# Editing a nanobody against CutA1

Our starting design was a nanobody that rested its three CDR loops and part of its framework against bacterial CutA1, a divalent ion tolerance protein.

Target sequence: MKAPNALVVVTTTETKEHAEFLARTLLEARLGTCVQIIPIHSLYRWQGAIESAGEYRLEIKTLLRCYPALERLILRHHPYETPEIIALPVVEGSAGYLEWLEGECRKA

Starting nanobody: EVQLVESGGGLVQPGRSLTLSCAASGFTISTYFLGWYRQAPGKQRELVAAIRRENPMYADSVKGRFTISRDNAKNSIYLQMNSLRPEDTALYYCAAFGGRPGSGYWGQGTQVTVSS

Modelled complex:
């Protein structure tokens, strides 16, 4: 089974509580089927300096058709001014997993 | 000195209302992501309600009962809690996040107890 419509969407939040809220909200809206939440340490450029902070990375399993609505949901609820929101294509996946992903995401 | 100070907690009967207030000092809340969080004994802390600019958001467990608001002129954040239930019993925290990682402030909490 081809996977070109499957995506992993990545965003980050400052707190675990917000990551969990965002995950529950998007899952309830069927804009994704699985959200993995990973504590991370980030270094980033800000106003001419390199800053660091702890964050939580969300890895959201979803489909291309859900991406526009998913991006809007994330932007609406995100505490950062310019949040990381990127989509990574799933090149290959097991047929059963991809069928489950297709069936659990909202229809077009 | 930056402070967030919550008030308005207390003991109430089920079905009643409370208004929590959070007064901010040492910074201006107008551009911050503002939230109310709660922690019941033995439970993980959870986000209850938040507001970014004019966009409120709510946990499913409080939708239709709780309302978050802000008053930029008073530099204050509010949580109106209606139709209170025993499961709303928790320590409630106000928090503000400045739009980038590591820019957050937290209050010390105010206790809400809902019981007969």
């Amino acid at each position: 089974m081809k996977a070109p419509n499957a995506l992993v969407v990545v965003t980050t939040t400052e707190t675990k509580e917000h990551a969990e809220f965002l995950a529950r909200t998007l899952l309830e809206a069927r804009l994704g089927t699985c959200v993995q939440i990973i504590p991370i340490h980030s270094l980033y450029r800000w106003q001419g300096a390199i800053e660091s902070a702890g964050e939580y990375r969300l890895e959201i399993k979803t489909l291309l058709r859900c991406y526009p609505a998913l991006e809007r949901l994330i932007l609406r609820h995100h505490p950062y001014e310019t949040p990381e929101i990127i989509a990574l294509p799933v090149v290959e996946g097991s047929a059963g997993y991809l069928e489950w992903l297709e069936g659990e995401c909202r229809k077009a | 000195e930056v402070q967030l100070v919550e008030s308005g907690g207390g003991l109430v009967q089920p079905g009643r209302s409370l208004t929590l207030s959070c007064a901010a000092s040492g910074f201006t809340i107008s551009t911050y992501f503002l939230g109310w969080y709660r922690q019941a004994p033995g439970k993980q802390r959870e986000l209850v309600a938040a507001i970014r600019r004019e966009n409120p958001m709510y946990a499913d467990s409080v939708k239709g009962r709780f309302t978050i608001s802000r008053d930029n002129a008073k530099n204050s954040i509010y949580l109106q809690m209606n139709s209170l239930r025993p499961e709303d019993t928790a320590l409630y925290y106000c928090a503000a996040f400045g739009g980038r990682p590591g820019s957050g402030y937290w209050g010390q909490g105010t206790q809400v107890t809902v019981s007969s």

The structures and the effect of every edit came from computational prediction, and nothing was measured. Numbering runs sequentially along each chain, not by an antibody scheme.

In the nanobody's CDR1, F33 lay against target H18, H78 and P79. In CDR2, R52 hydrogen-bonded to the target's backbone, and M57 covered target F21 and H77. CDR3 stretched across target E14, Y44, W46 and E81, while framework Y37 and R45 met target E17. Each step edited the best nanobody so far, which we will call the reference.

## P101->F

Introduced into the reference, P101->F produced a loss in predicted binding. This CDR3 proline had nestled against target Y44, E55 and Y80, with a hydrogen bond from its backbone to Y44. The variant could not be placed reliably, so we can only suppose that the site favored proline's compact, rigid ring. P101 stayed.

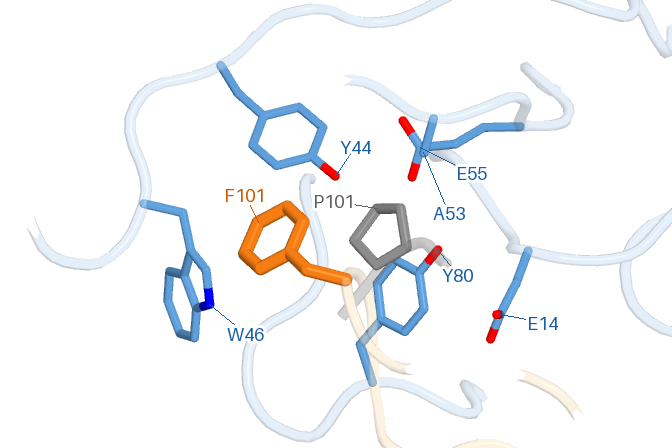
P101->F near target Y44, E55 and Y80, with the old side chain gray, the new one orange and target residues blue. Throughout, dashed lines are the polar contacts of just the one model drawn; the description keeps to bonds found in a majority of the models.

## G99->Y

The computed verdict on G99->Y was strongly affinity-reducing. G99, also in CDR3, had shared a backbone hydrogen bond with target E81. With tyrosine, no dependable binding arrangement emerged. Two backbones approaching so closely may leave little room for a side chain, and glycine was kept.

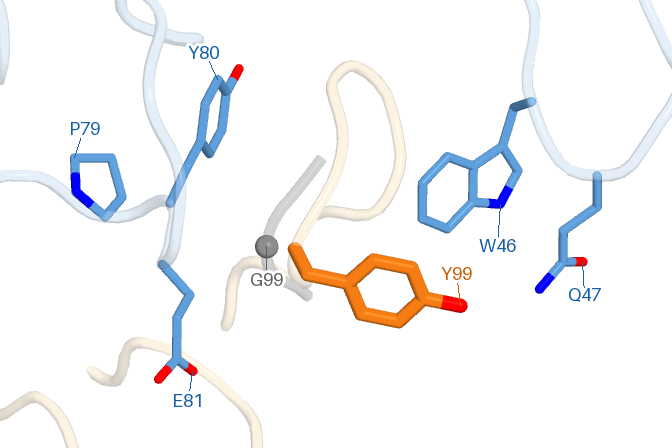
G99->Y beside target W46, Y80 and E81.

## R52->K/E54->D/G104->S

Next came R52->K/E54->D/G104->S, and the result was a tighter predicted binder than the reference. In CDR2, arginine had bonded to the backbone of target H78 and Y80; lysine reached both and added L75. Neighboring position 54 made no lasting contact with either side chain. In CDR3, serine formed a hydrogen bond to target E14, which glycine had only grazed.

Meanwhile, binder G99, R100 and S103 lost their hydrogen bonds to the target. This step alone could not assign the credit, and all three edits were carried forward.

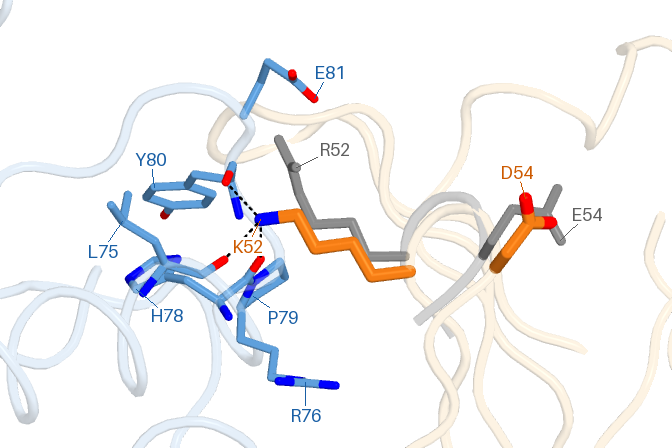
R52->K/E54->D with target L75, H78 and Y80.

## Y58->D

The modelled interface after Y58->D was plausibly as stable as before. Both tyrosine and aspartate merely brushed target F21, so this CDR2 position probably sat too far toward the edge for a lost ring or an added charge to matter. The reference kept Y58.

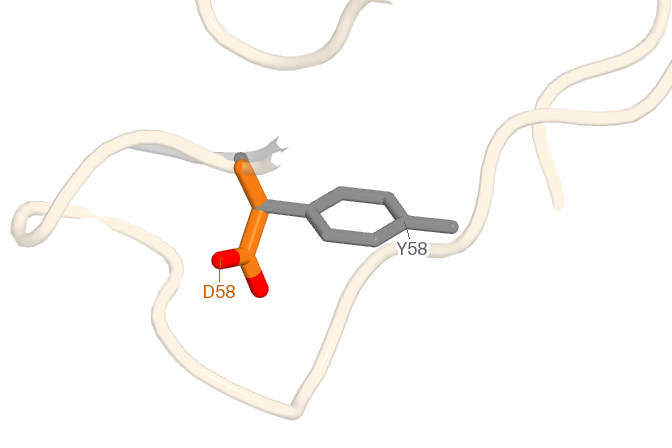
Y58->D, with no target residue near enough to be drawn.

## N55->Y/F97->W/S104->R

Under N55->Y/F97->W/S104->R, predicted affinity moved sharply downward. In the reference, CDR2's N55 had skimmed target R76. In CDR3, F97 had leaned on target E14, T15 and H18, and S104 had bonded to target E14. All three side chains grew, so crowding was a possible cause, but without a trustworthy structure or separate variants we could not blame any one edit. None was kept.

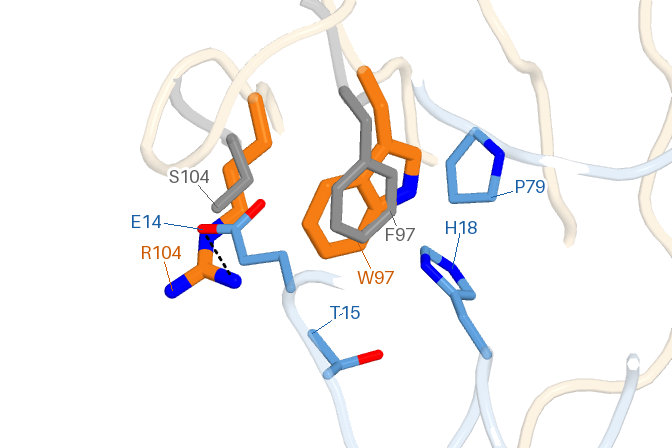
F97->W/S104->R with target E14, T15, H18 and P79.

## S104->G

Against the target, the S104->G form was predicted to perform better than the reference. Restoring the original glycine removed the hydrogen bond to target E14 and left no persistent contact there, so the contacts did not explain the gain. Perhaps glycine's backbone freedom was worth more to CDR3 than that bond. This became the reference, differing from the start only by R52->K/E54->D.

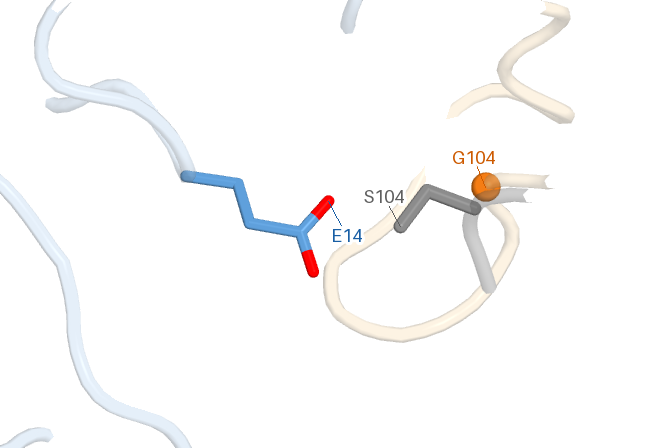
S104->G next to target E14.

## G99->V

Placed in the reference, G99->V produced a large loss in computed binding. Glycine's backbone bond to target E81, present again by this point, gave way to valine resting on target W46. Binder F97 and P101 also gained contacts, to no avail. With both tyrosine and valine faring so poorly, the position seemed to need glycine's small size or its unusual backbone angles. G99 stayed.

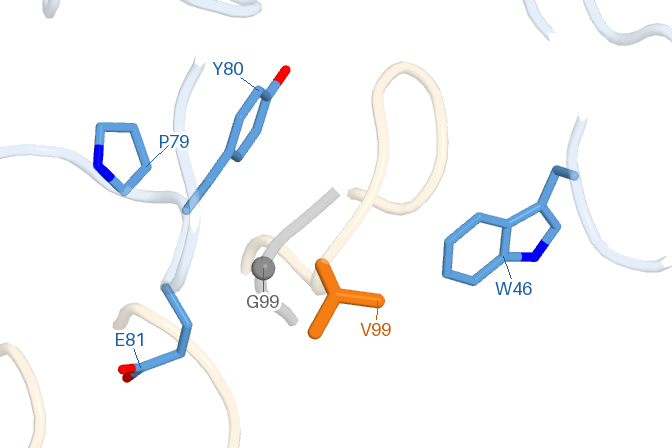
G99->V among target W46, P79, Y80 and E81.

## M57->F

The prediction for M57->F was affinity-enhancing. Phenylalanine lay against the same target residues as methionine, F21 and H77, while binder K52 gave up its bond to the backbone of target Y80. A flat, rigid ring plausibly fitted those two aromatic neighbors better than a flexible chain had. F57 joined the reference.

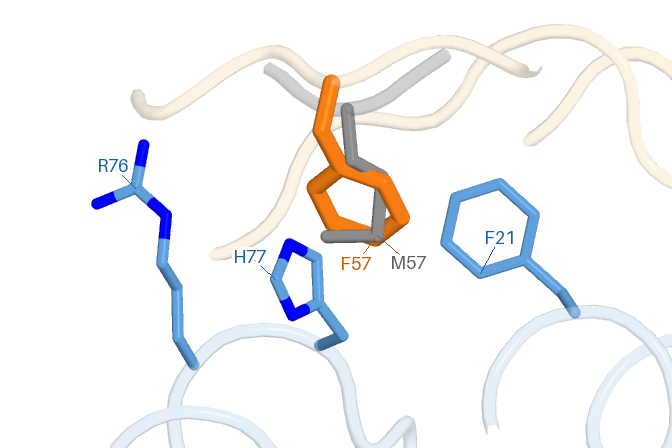
M57->F with target F21, R76 and H77.

## K52->R

When K52->R was evaluated, the result was a far looser predicted binder than the reference. Lysine had bonded to the backbone of target L75 and H78 and rested against H78. Arginine bonded to target H78 and Y80 instead, and new contacts from binder P101 did not compensate.

This reversal isolated one of the earlier three edits and supported lysine's contribution. Its compact charged tip may have suited the backbone carbonyls around target L75 better than arginine's broad, flat group. K52 was retained.

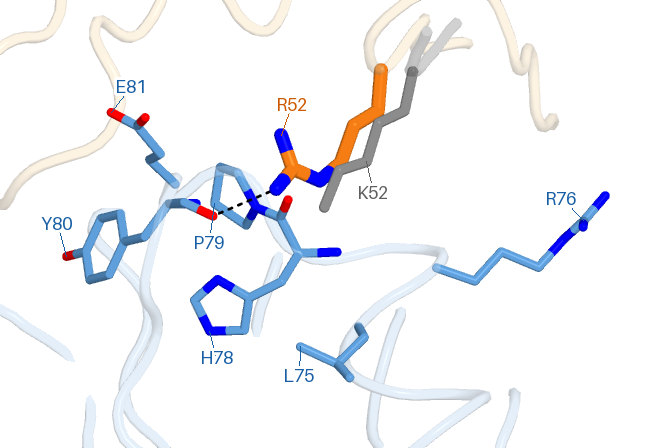
K52->R with target L75, H78 and Y80.

## R100->W

After R100->W, the modelled interface appeared about as stable as before. The CDR3 arginine had lain against target W46, whereas tryptophan made only glancing contact with target E14 and Y80. That suggested the packing on W46 contributed little. With nothing gained, R100 remained.

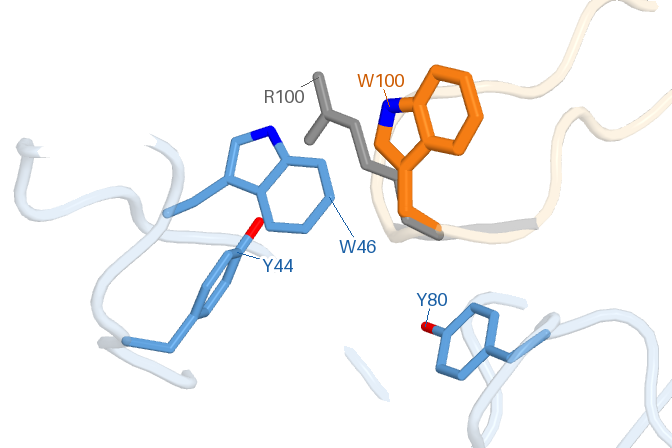
R100->W near target Y44, W46 and Y80.

## F33->T

Under F33->T, expected affinity fell steeply. The CDR1 phenylalanine had spanned target H18, H78 and P79; threonine reached only P79, although it added a hydrogen bond to that residue's backbone. The surroundings shifted too: target H18 lost its packing with binder Y37 and F97 and met binder L47 and F57 instead, and G99 lost its bond to target E81. The large ring apparently organized this patch in a way that a small polar group could not. F33 stayed.

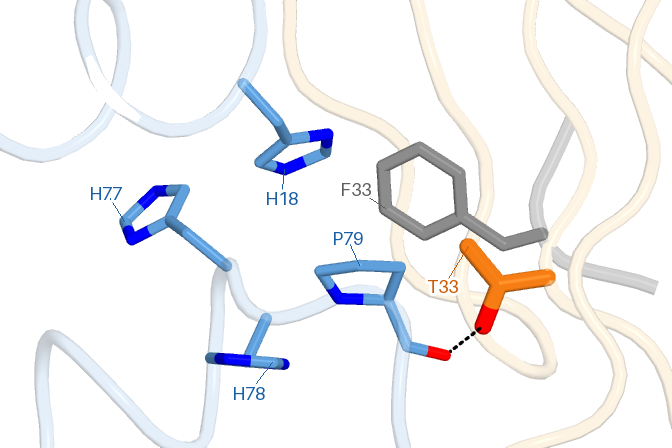
F33->T with target H18, H77, H78 and P79.

## Y58->W

The Y58->W form performed on a par with the reference in the prediction. Like tyrosine, tryptophan only skimmed target F21. A small acid and a large aromatic had now made equally little difference, as we would expect of a peripheral position. The edit was set aside.

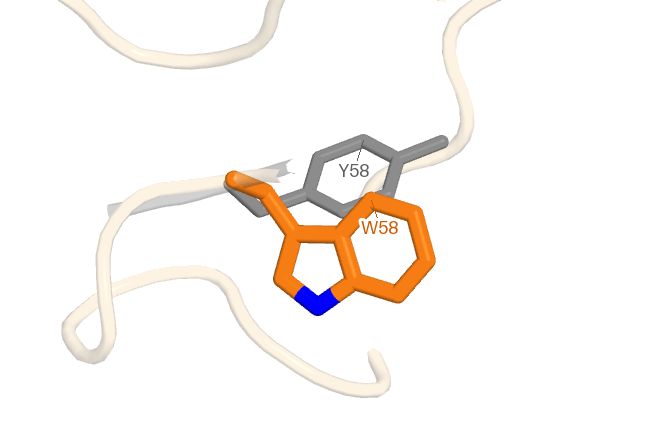
Y58->W, with no target residue within drawing distance.

## A59->K

Introduced into the reference, A59->K produced no net change in predicted binding. At this end of CDR2, alanine and lysine both had only marginal contact with target F21, and the added charge seemed to find no partner. A59 was kept.

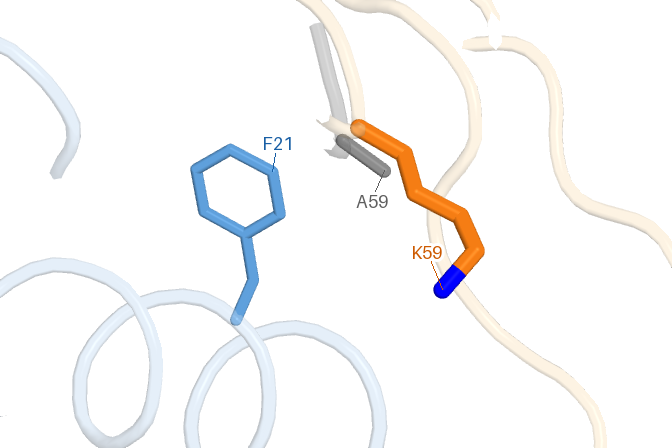
A59->K near target F21.

## F33->L/A59->L/R100->W

The computed effect of F33->L/A59->L/R100->W was strongly affinity-reducing. L33 held on to target P79 but lost H18 and H78, and binder Y37 again stopped packing against target H18. L59 still just brushed target F21, and W100 rested on target W46 as arginine had.

Suspicion fell on position 33, since R100->W alone had been neutral and position 59 had tolerated lysine. Leucine was never tried alone at either site, however, so that remained an inference. The reference was unchanged.

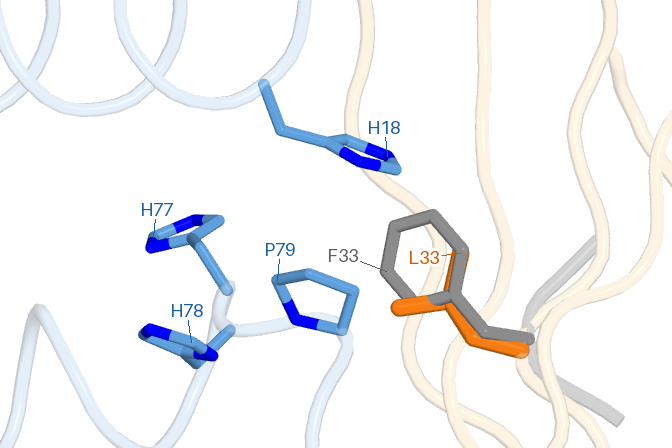
F33->L with target H18, H77, H78 and P79.

## F57->D

With F57->D under evaluation, we obtained a much looser predicted binder. Aspartate still touched target F21 and H77 and even hydrogen-bonded to H77. Binder K52, R100 and P101 gained hydrogen bonds as well, but binder Y37 and F97 lost their hold on target H18. Putting a charge against an aromatic patch probably cost more than the new bonds repaid. F57 stayed.

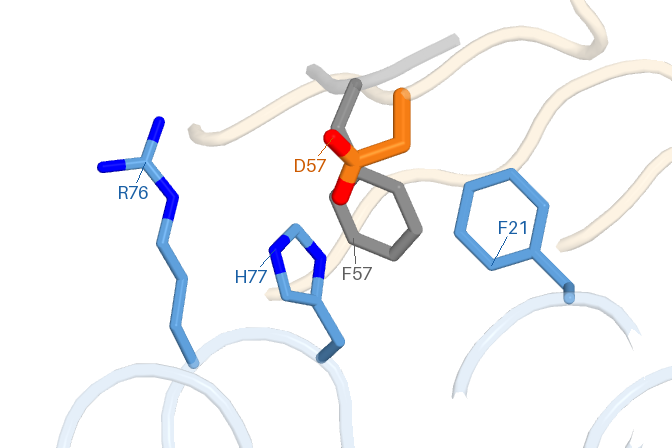
F57->D beside target F21, R76 and H77.

## F57->I

The interface after F57->I was predicted to be far less stable. Isoleucine kept the contacts with target F21 and H77, so the list of partners did not explain the drop. Evidently being hydrophobic was not enough. Methionine, aspartate and isoleucine had all trailed phenylalanine, which pointed to the shape of the aromatic ring, and F57 was again retained.

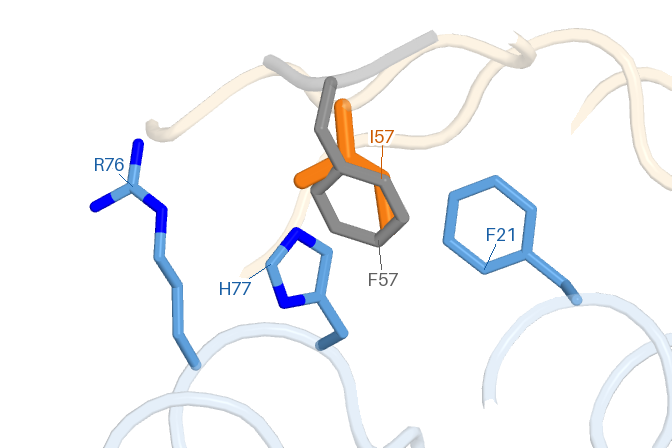
F57->I beside target F21, R76 and H77.

## G102->A

Under G102->A, computed affinity hardly moved. Glycine's backbone hydrogen bond to target E14 was replaced by alanine packing against that residue. Elsewhere in CDR3, R100 gained contact with target Y44 and a salt bridge to target E55, while G99 and P101 lost contacts with target E81 and Y80, respectively. The exchanges may have cancelled out, and G102 was kept.

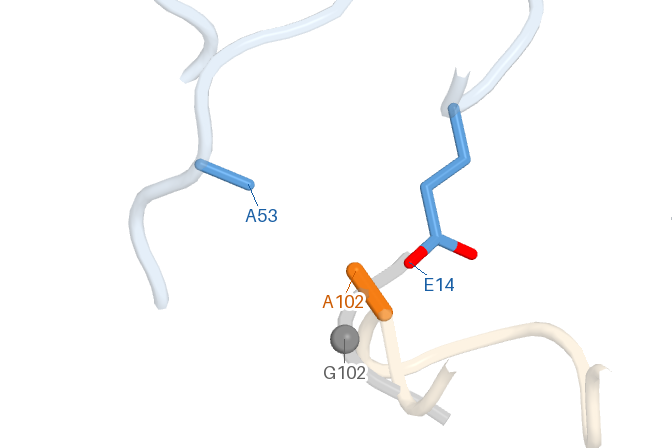
G102->A near target E14 and A53.

## R52->K/E54->D/M57->F and what CutA1 favored

The best design overall carried R52->K/E54->D/M57->F. It was predicted to bind far better than the starting nanobody, with a confidently modelled interface.

Final nanobody: EVQLVESGGGLVQPGRSLTLSCAASGFTISTYFLGWYRQAPGKQRELVAAIKRDNPFYADSVKGRFTISRDNAKNSIYLQMNSLRPEDTALYYCAAFGGRPGSGYWGQGTQVTVSS

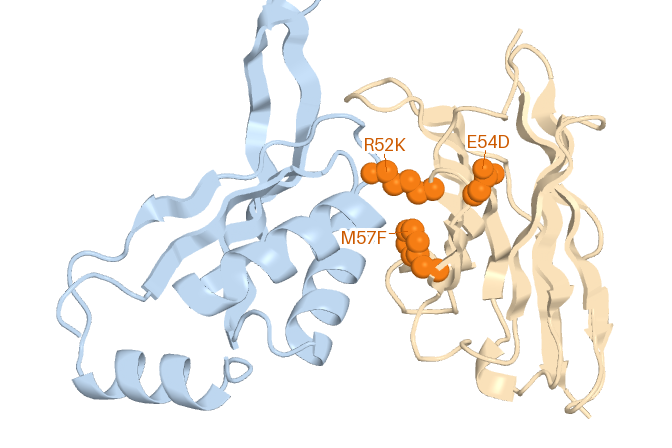
The whole final complex, with the target pale blue, the binder pale orange and the side chains of R52->K/E54->D/M57->F as orange spheres.

So what did this target want? The predictions favored two aromatic anchors on the binder: F33 across target H18, H78 and P79, and F57 against target F21 and H77. They preferred lysine to arginine at binder position 52, reaching the backbone of target L75 and H78. In CDR3 they favored glycine at 99, close to target E81, and proline at 101, against target Y44 and Y80. Binder Y37, R45, L47, R53 and F97 also made contacts, but none was edited on its own, and neither was position 54.

Binder positions 58, 59, 100 and 102 tolerated the single edits tried without a predicted gain. The predictions argued against adding bulk at 99 or 101, and against trading the rings at 33 and 57 for polar or aliphatic side chains, even when the trade brought new hydrogen bonds.